# Recognizing the loops of an I42 family protease inhibitor

The site on this protease inhibitor I42 family protein, from *Leptothrix ochracea*, posed a familiar chemical problem. Built largely from loops, it mixed nonpolar surface with charged side chains and exposed backbone. A partner had to cover the greasy parts without depriving the polar groups of hydrogen bonds.

Target sequence: METIRAPDSVVLNVGATWAVALPANPTTGYRWELLPIDPPLVHQVGDAVFEPTSSEPHRVGAGGMERFFLQADAPGHVTLQWVYRRSWEHHTEPAETWQVVLRVQP

Starting binder, a 76-residue minibinder: GPDEIFEVLDIVREILAELPPDEALEILEKVAELILNYVKAKGGEEWSEIYNFLKETFAQMARQYESEIAEERRRQ

The predicted pose of the binder on its target:
């Protein structure tokens, strides 16, 4: 199951895997960061993967999608939060944020 | 500072877009070496994070050019 930035909420069964795709352009220095998950009902599987836009004769560095892979571990409700920022700029507000409410069922 | 590096990268990307992909890739590799050496020379934890970020970004760009070169050869 993969979600591209649209829904405010998602329902998963325990053990299910889920993917999120967020638009990004790393040539700007910005990357999506998934904030710590509390309660830890899901975990990130591996590192996020950047996929450039590939369907056109586009200029290199024009951006693409940053994909996160998650797996549900325990039932309950949790809000996942992402921020779009440069990792070395800890004092600035993120350029963008995104969140989703997960309901994880047994 | 770090802002200037990404401003330079934006200008470089715009210039490379005017070139055939194989020429663009050669120039990208030379520019990446110069920028990475400059950033490495700065030292410290912040600049080490910038170095690693840029190294990965340049690798992603190189792979994109390699894909364009392969596509161009298939169309010929």
């Amino acid at each position: 199951m993969e979600t591209i930035r649209a829904p405010d909420s998602v329902v998963l069964n325990v053990g299910a895997t889920w993917a999120v795709a967020l638009p990004a352009n790393p040539t700007t220095g910005y990357r999506w960061e998934l904030l710590p998950i509390d309660p830890p009902l899901v975990h990130q599987v591996g590192d996020a993967v950047f996929e450039p836009t590939s369907s056109e004769p586009h200029r290199v560095g024009a951006g693409g999608m940053e994909r996160f892979f998650l797996q549900a571990d325990a039932p309950g409700h949790v809000t996942l939060q992402w921020v779009y920022r440069r990792s070395w700029e800890h004092h600035t507000e993120p350029a963008e944020t995104w969140q989703v409410v997960l309901r994880v069922q047994p | 500072g770090p802002d200037e590096i990404f401003e330079v990268l934006d200008i470089v990307r715009e210039i490379l877009a005017e070139l055939p992909p194989d020429e663009a890739l050669e120039i990208l590799e030379k520019v990446a070496e110069l920028i990475l050496n400059y950033v490495k020379a700065k030292g410290g934890e912040e600049w080490s994070e910038i170095y690693n970020f840029l190294k990965e970004t340049f690798a992603q760009m190189a792979r994109q050019y390699e894909s364009e070169i392969a596509e161009e050869r298939r169309r010929q």

All structures and binding effects described here were computed, and none was measured.

The binder met the site with helices 1 and 3, which lay across the target's P26 to G29 stretch. The target's W88 stood on one side, and its F50, P52, V60 and G61 on the other. Each round mutated the working design, the best found up to that point, and was judged against it.

## Around the target's T27 and V60

Round 1 changed R to H at position 13, which according to the model likely diminished binding. On helix 1, R13 had rested against the target's G61. H13 reached both G61 and A62, but the binder's L9 lost touch with the target's T27. The shorter, stiffer side chain may have gained its new neighbor at the expense of the fit nearby.

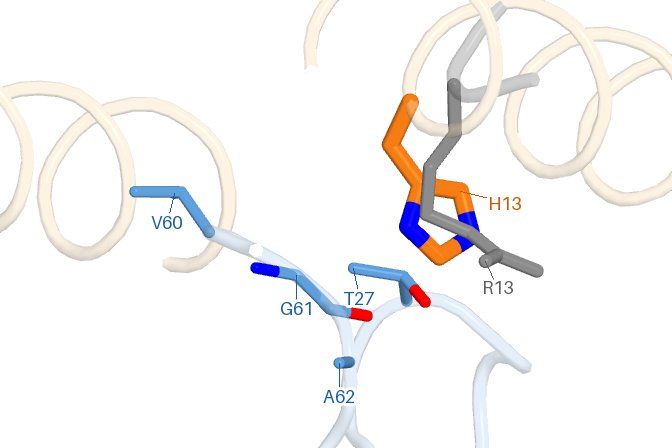
R to H at position 13 beside target T27, V60, G61 and A62, with the old side chain gray, the new one orange and target residues blue. In every panel, a dashed line is a polar contact in that particular model; only those that persist from model to model count as bonds in the text.

Round 2 combined Q to H at position 60 with Y to H at position 65, both on helix 3. In a word, the prediction was worse. H60 gave up the contact that Q60 had made with the target's F50, while H65 still met the target's V60, though with a smaller, more polar ring. Either change could have weakened the packing.

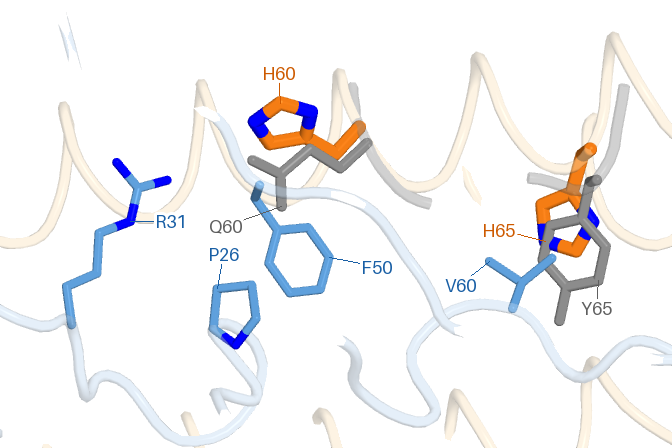
Q to H at position 60 and Y to H at position 65, with target P26, R31, F50 and V60.

Round 3 introduced L to K at position 9, which greatly worsened predicted binding. L9 had leaned on the target's T27, and with lysine the complex could not be modelled reliably. A charged amine was probably costly in a spot that had held a nonpolar group.

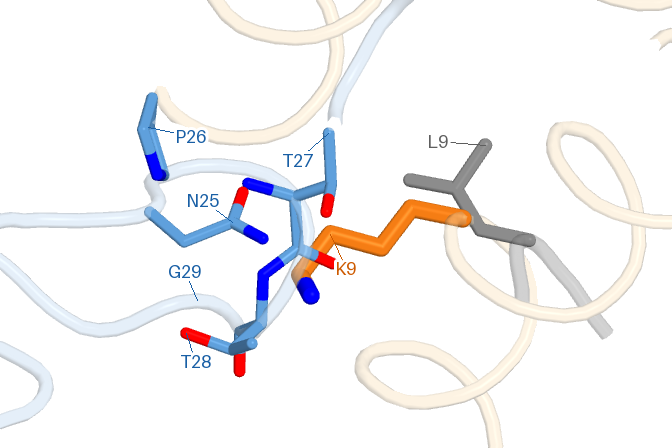
L to K at position 9, laid onto the earlier design's pose beside target N25 to G29.

In round 4, L to T at position 9 and E to D at position 46 yielded a binder predicted to grip less firmly. L9 had touched the target's T27 and E46 its W88, but the variant had no dependable binding geometry. Both side chains became shorter, and their effects could not be separated.

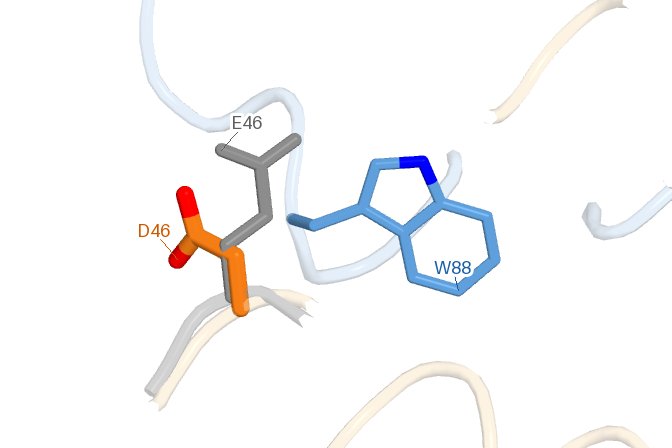
E to D at position 46, with target W88.

## Along helix 3 and across to helix 1

Round 5 tried Q to R at position 64, and modelled binding dropped. Q64 had lain against the target's P52 and V60 while hydrogen bonding to the backbone of G61. Arginine kept the packing but bonded to the backbone of the target's S54 instead. Although the binder's P21 and E68 gained contact with the target's P57, this apparently did not make up for the displaced bond or the added positive charge.

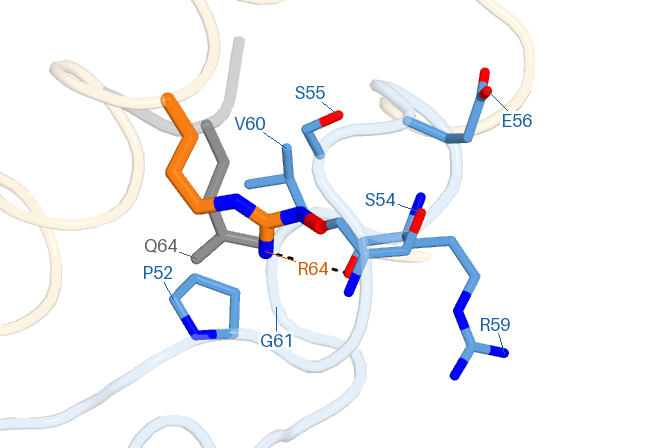
Q to R at position 64, with target P52, S54, S55, E56, R59, V60 and G61.

In round 6, swapping in E to Y at position 49 and E to D at position 56 left a weaker predicted binder. E49 had only grazed the target's S87 and W88, whereas Y49 settled against W88. D56 lost a faint contact with the target's R31, and the binder's E68 reached the target's P57. The contacts did not readily explain the decline, but added aromatic packing was no guarantee of improvement.

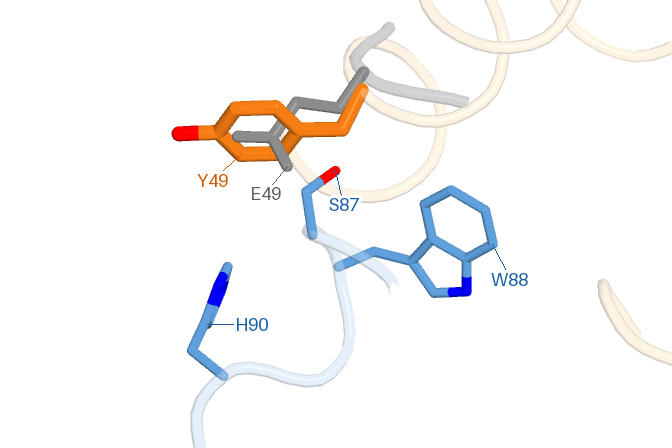
E to Y at position 49, with target S87, W88 and H90.

Round 7 paired F to G at position 6 with Q to R at position 64, and the model indicated much poorer binding. The ring of F6 had spanned the target's T27, T28, G29 and W88, and the variant could not be placed with confidence. R64 alone had cost less, which suggested that glycine added damage by removing the ring and perhaps loosening helix 1.

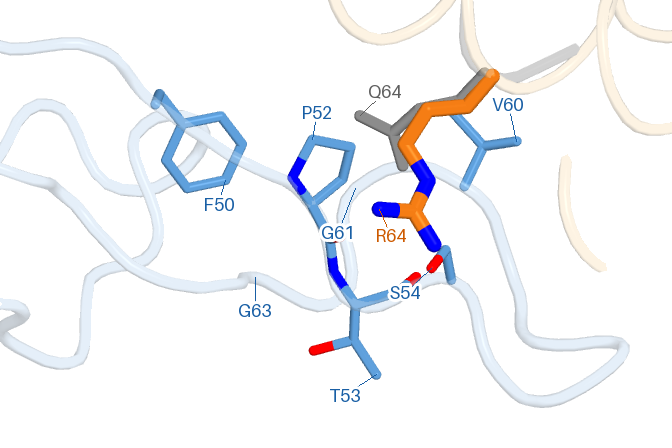
Q to R at position 64, laid onto the earlier design's pose beside target F50, P52, T53, S54, V60, G61 and G63.

Round 8 changed F to T at position 53, and the computed verdict was roughly neutral. F53 had touched the target's P26, G29, R31 and W88, of which threonine kept G29 and W88. Meanwhile the binder's T57 formed a hydrogen bond to the backbone of the target's P26, and its E68 met the target's P57. These gains may have offset the missing ring. The starting sequence remained the working design.

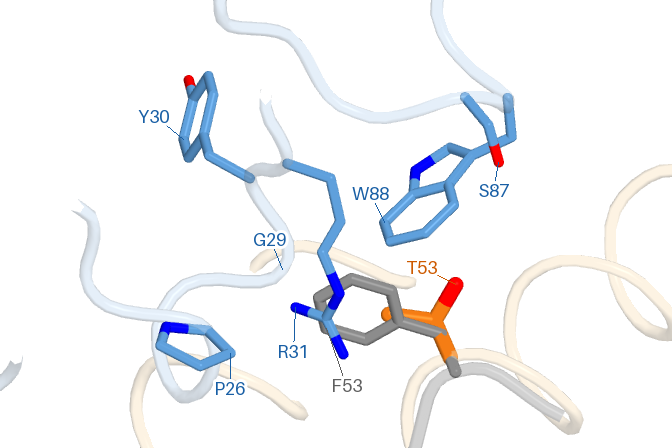
F to T at position 53, with target P26, G29, Y30, R31, S87 and W88.

## Facing the target's P52 and G61

Round 9 made Q to E at position 64, which improved predicted binding. Glutamate matched glutamine in packing against the target's P52 and V60 and bonding to the G61 backbone, so the contacts alone did not explain the gain. A carboxylate might have accepted that hydrogen bond more strongly, a reading consistent with arginine's poorer result. E64 entered the working design.

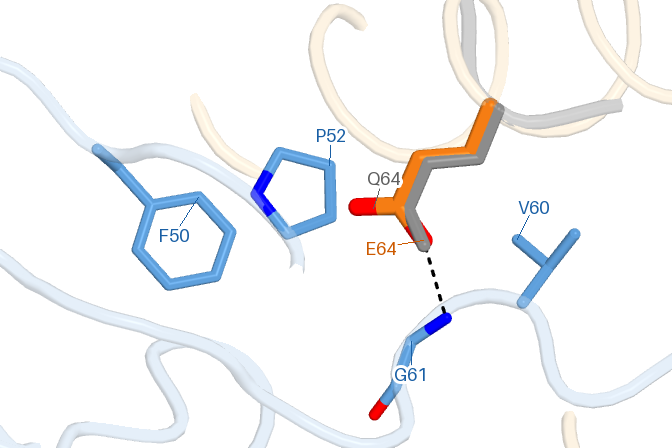
Q to E at position 64, with target F50, P52, V60 and G61.

In round 10, R to L at position 13 and E to Y at position 64 gave a looser predicted grip. L13 contacted the target's T27 and V60 in place of G61. Y64 lay against the target's R59 and V60, abandoning P52 and the G61 hydrogen bond. Both mutations thus withdrew from G61, a plausible cost that could not be assigned to either alone.

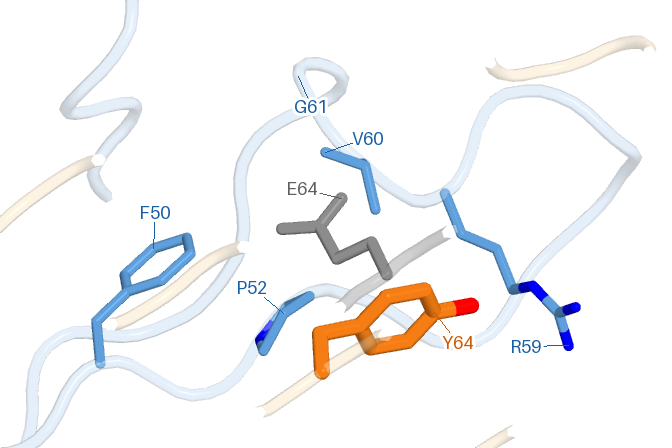
E to Y at position 64, with target F50, P52, R59, V60 and G61.

Round 11 tested E to G at position 64, and binding fell in the model. Glycine merely brushed the target's V60, with no side chain to reach P52 or bond to G61. The binder's F53 picked up the target's Y30, evidently too little compensation. Every residue at position 64 that lost the G61 bond had appeared in a poorer design.

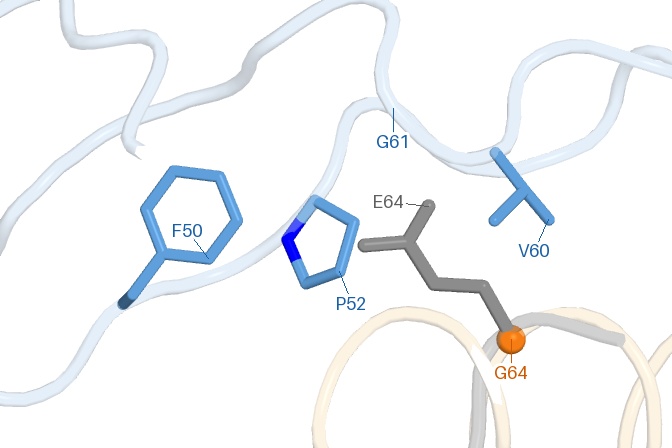
E to G at position 64, with target F50, P52, V60 and G61.

## Between the target's P26 and W88

In round 12, F to R at position 53 left a far weaker predicted binder, with no trustworthy bound arrangement. Phenylalanine had sat among the target's P26, G29, R31 and W88. Since threonine had been tolerated, polarity itself was an unlikely culprit. Arginine's length and its positive charge near the target's R31 were more plausible causes.

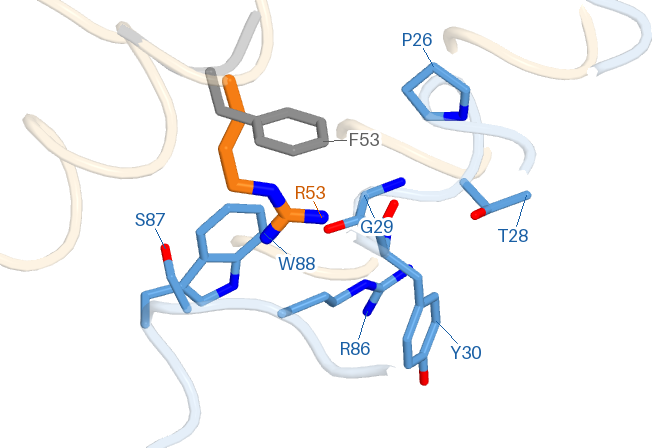
F to R at position 53, laid onto the earlier design's pose beside target P26, T28, G29, Y30, R86, S87 and W88.

Round 13 changed N into the place of F, that is, F to N at position 6, and by the model's account binding likely suffered severely. Again no reliable complex emerged. A small polar amide presumably could not replace the broad surface that F6 had offered to the target's T27 to G29 stretch and W88. This time the loss belonged to position 6 alone.

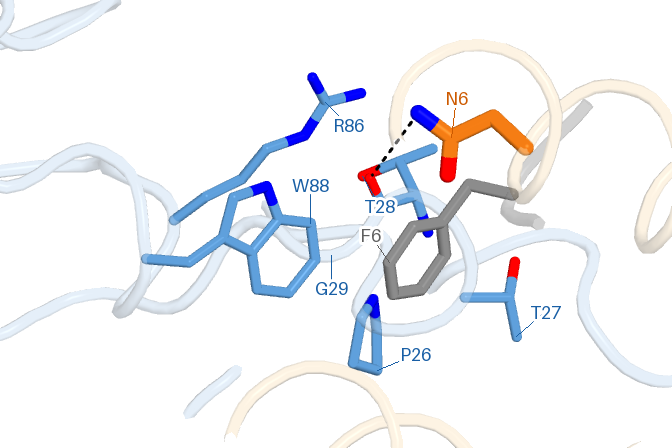
F to N at position 6, with target P26, T27, T28, G29, R86 and W88.

Round 14 joined E to K at position 14 with F to V at position 53, and the prediction came out better. K14 lost the glancing contact of E14 with the target's R59, and of the ring's former partners V53 retained only W88. However, the binder's E49 now nestled against the target's S87 and W88, and its T57 bonded to the target's P26 backbone, as it had with threonine at 53. A smaller residue may have let its neighbors settle closer, although neither mutation was tested alone. Both were carried forward.

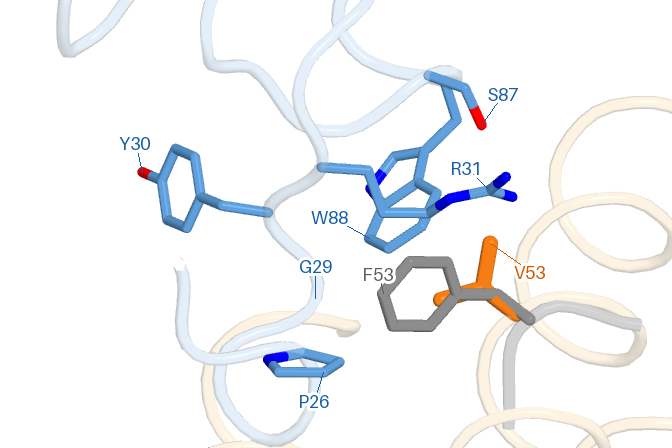
F to V at position 53, with target P26, G29, Y30, R31, S87 and W88.

Round 15 introduced V to H at position 53, which strengthened modelled binding. Histidine restored contact with the target's P26, G29 and R31, kept W88, and hydrogen bonded to the P26 backbone, while the binder's T57 gave up its bond there. The binder's E49 exchanged packing against the target's S87 for a bond to the W88 backbone. The imidazole seemed to combine a ring's coverage with a polar group that phenylalanine lacked, without arginine's length or fixed charge. H53 joined the working design.

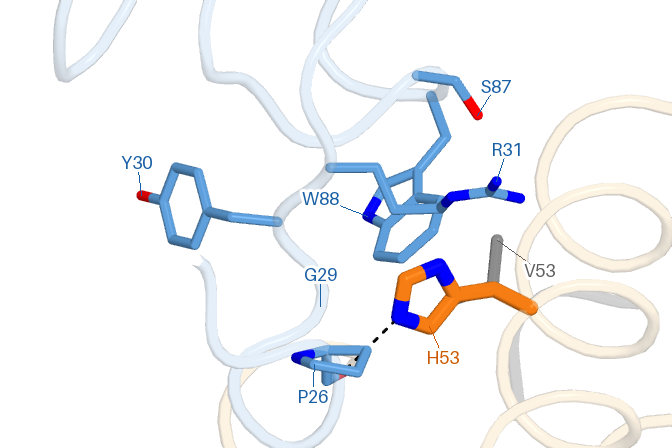
V to H at position 53, with target P26, G29, Y30, R31, S87 and W88.

## Late helix 3 and the T27 face of helix 1

In round 16, S to E at position 67 yielded about the same predicted grip. Neither residue made lasting contact with the target, so the added charge probably faced solvent. The working design kept serine.

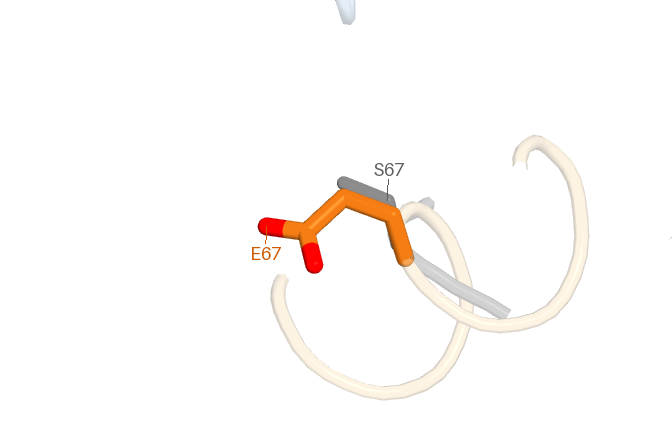
S to E at position 67, with no target residue close enough to be drawn.

Round 17 tried L to V at position 9 with D to Q at position 10, and computed binding held roughly steady. V9 preserved contact with the target's T27. Q10, unlike the aspartate, engaged the target, hydrogen bonding to both the side chain and the backbone of T27. The binder's A17, however, lost contact with the target's H58, so gains and losses may have cancelled. Neither mutation was kept.

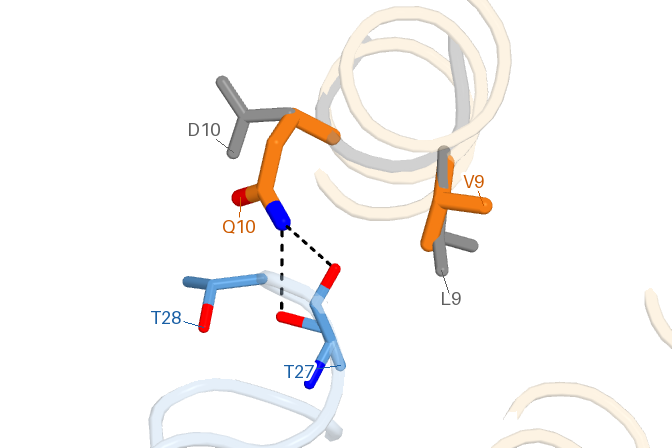
L to V at position 9 and D to Q at position 10, with target T27 and T28.

## The interface as a whole

The best design was that of round 15, which differed from the start by K14, H53 and E64. It was predicted to bind far better, with a confidently modelled interface.

Final binder: GPDEIFEVLDIVRKILAELPPDEALEILEKVAELILNYVKAKGGEEWSEIYNHLKETFAQMAREYESEIAEERRRQ

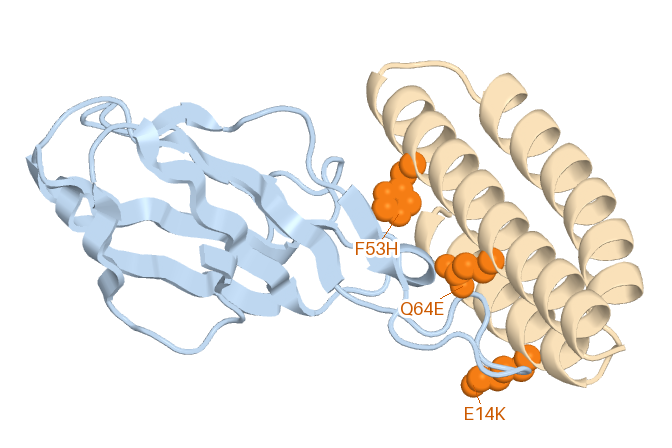
The final complex, with the target pale blue, the binder pale orange and side chains that differ from the start as orange spheres.

The predictions favored nonpolar packing joined to hydrogen bonds with the target's backbone. On helix 1, they favored phenylalanine at position 6, against the target's T28, G29 and W88, and a nonpolar residue at position 9, against T27. On helix 3, they favored histidine at position 53, covering the target's P26 to W88 surface while bonding to P26, and glutamate at position 64, lying along the target's P52 and V60 while bonding to G61.

Around these positions, the binder's E46, E49 and I50 surrounded the target's W88, and its D3 formed a salt bridge with the target's R86. The binder's R13, M61 and Y65 covered the target's V60 loop, and its Q60 met the target's F50. Position 67 accepted a charge with little effect.

The predictions disfavored small or polar replacements at position 6, lysine at 9, histidine at 13, arginine at 53, and residues at 64 that surrendered the G61 bond. Additional contacts alone were an unreliable guide: the modelled site favored side chains whose shape and polarity both suited their neighbors.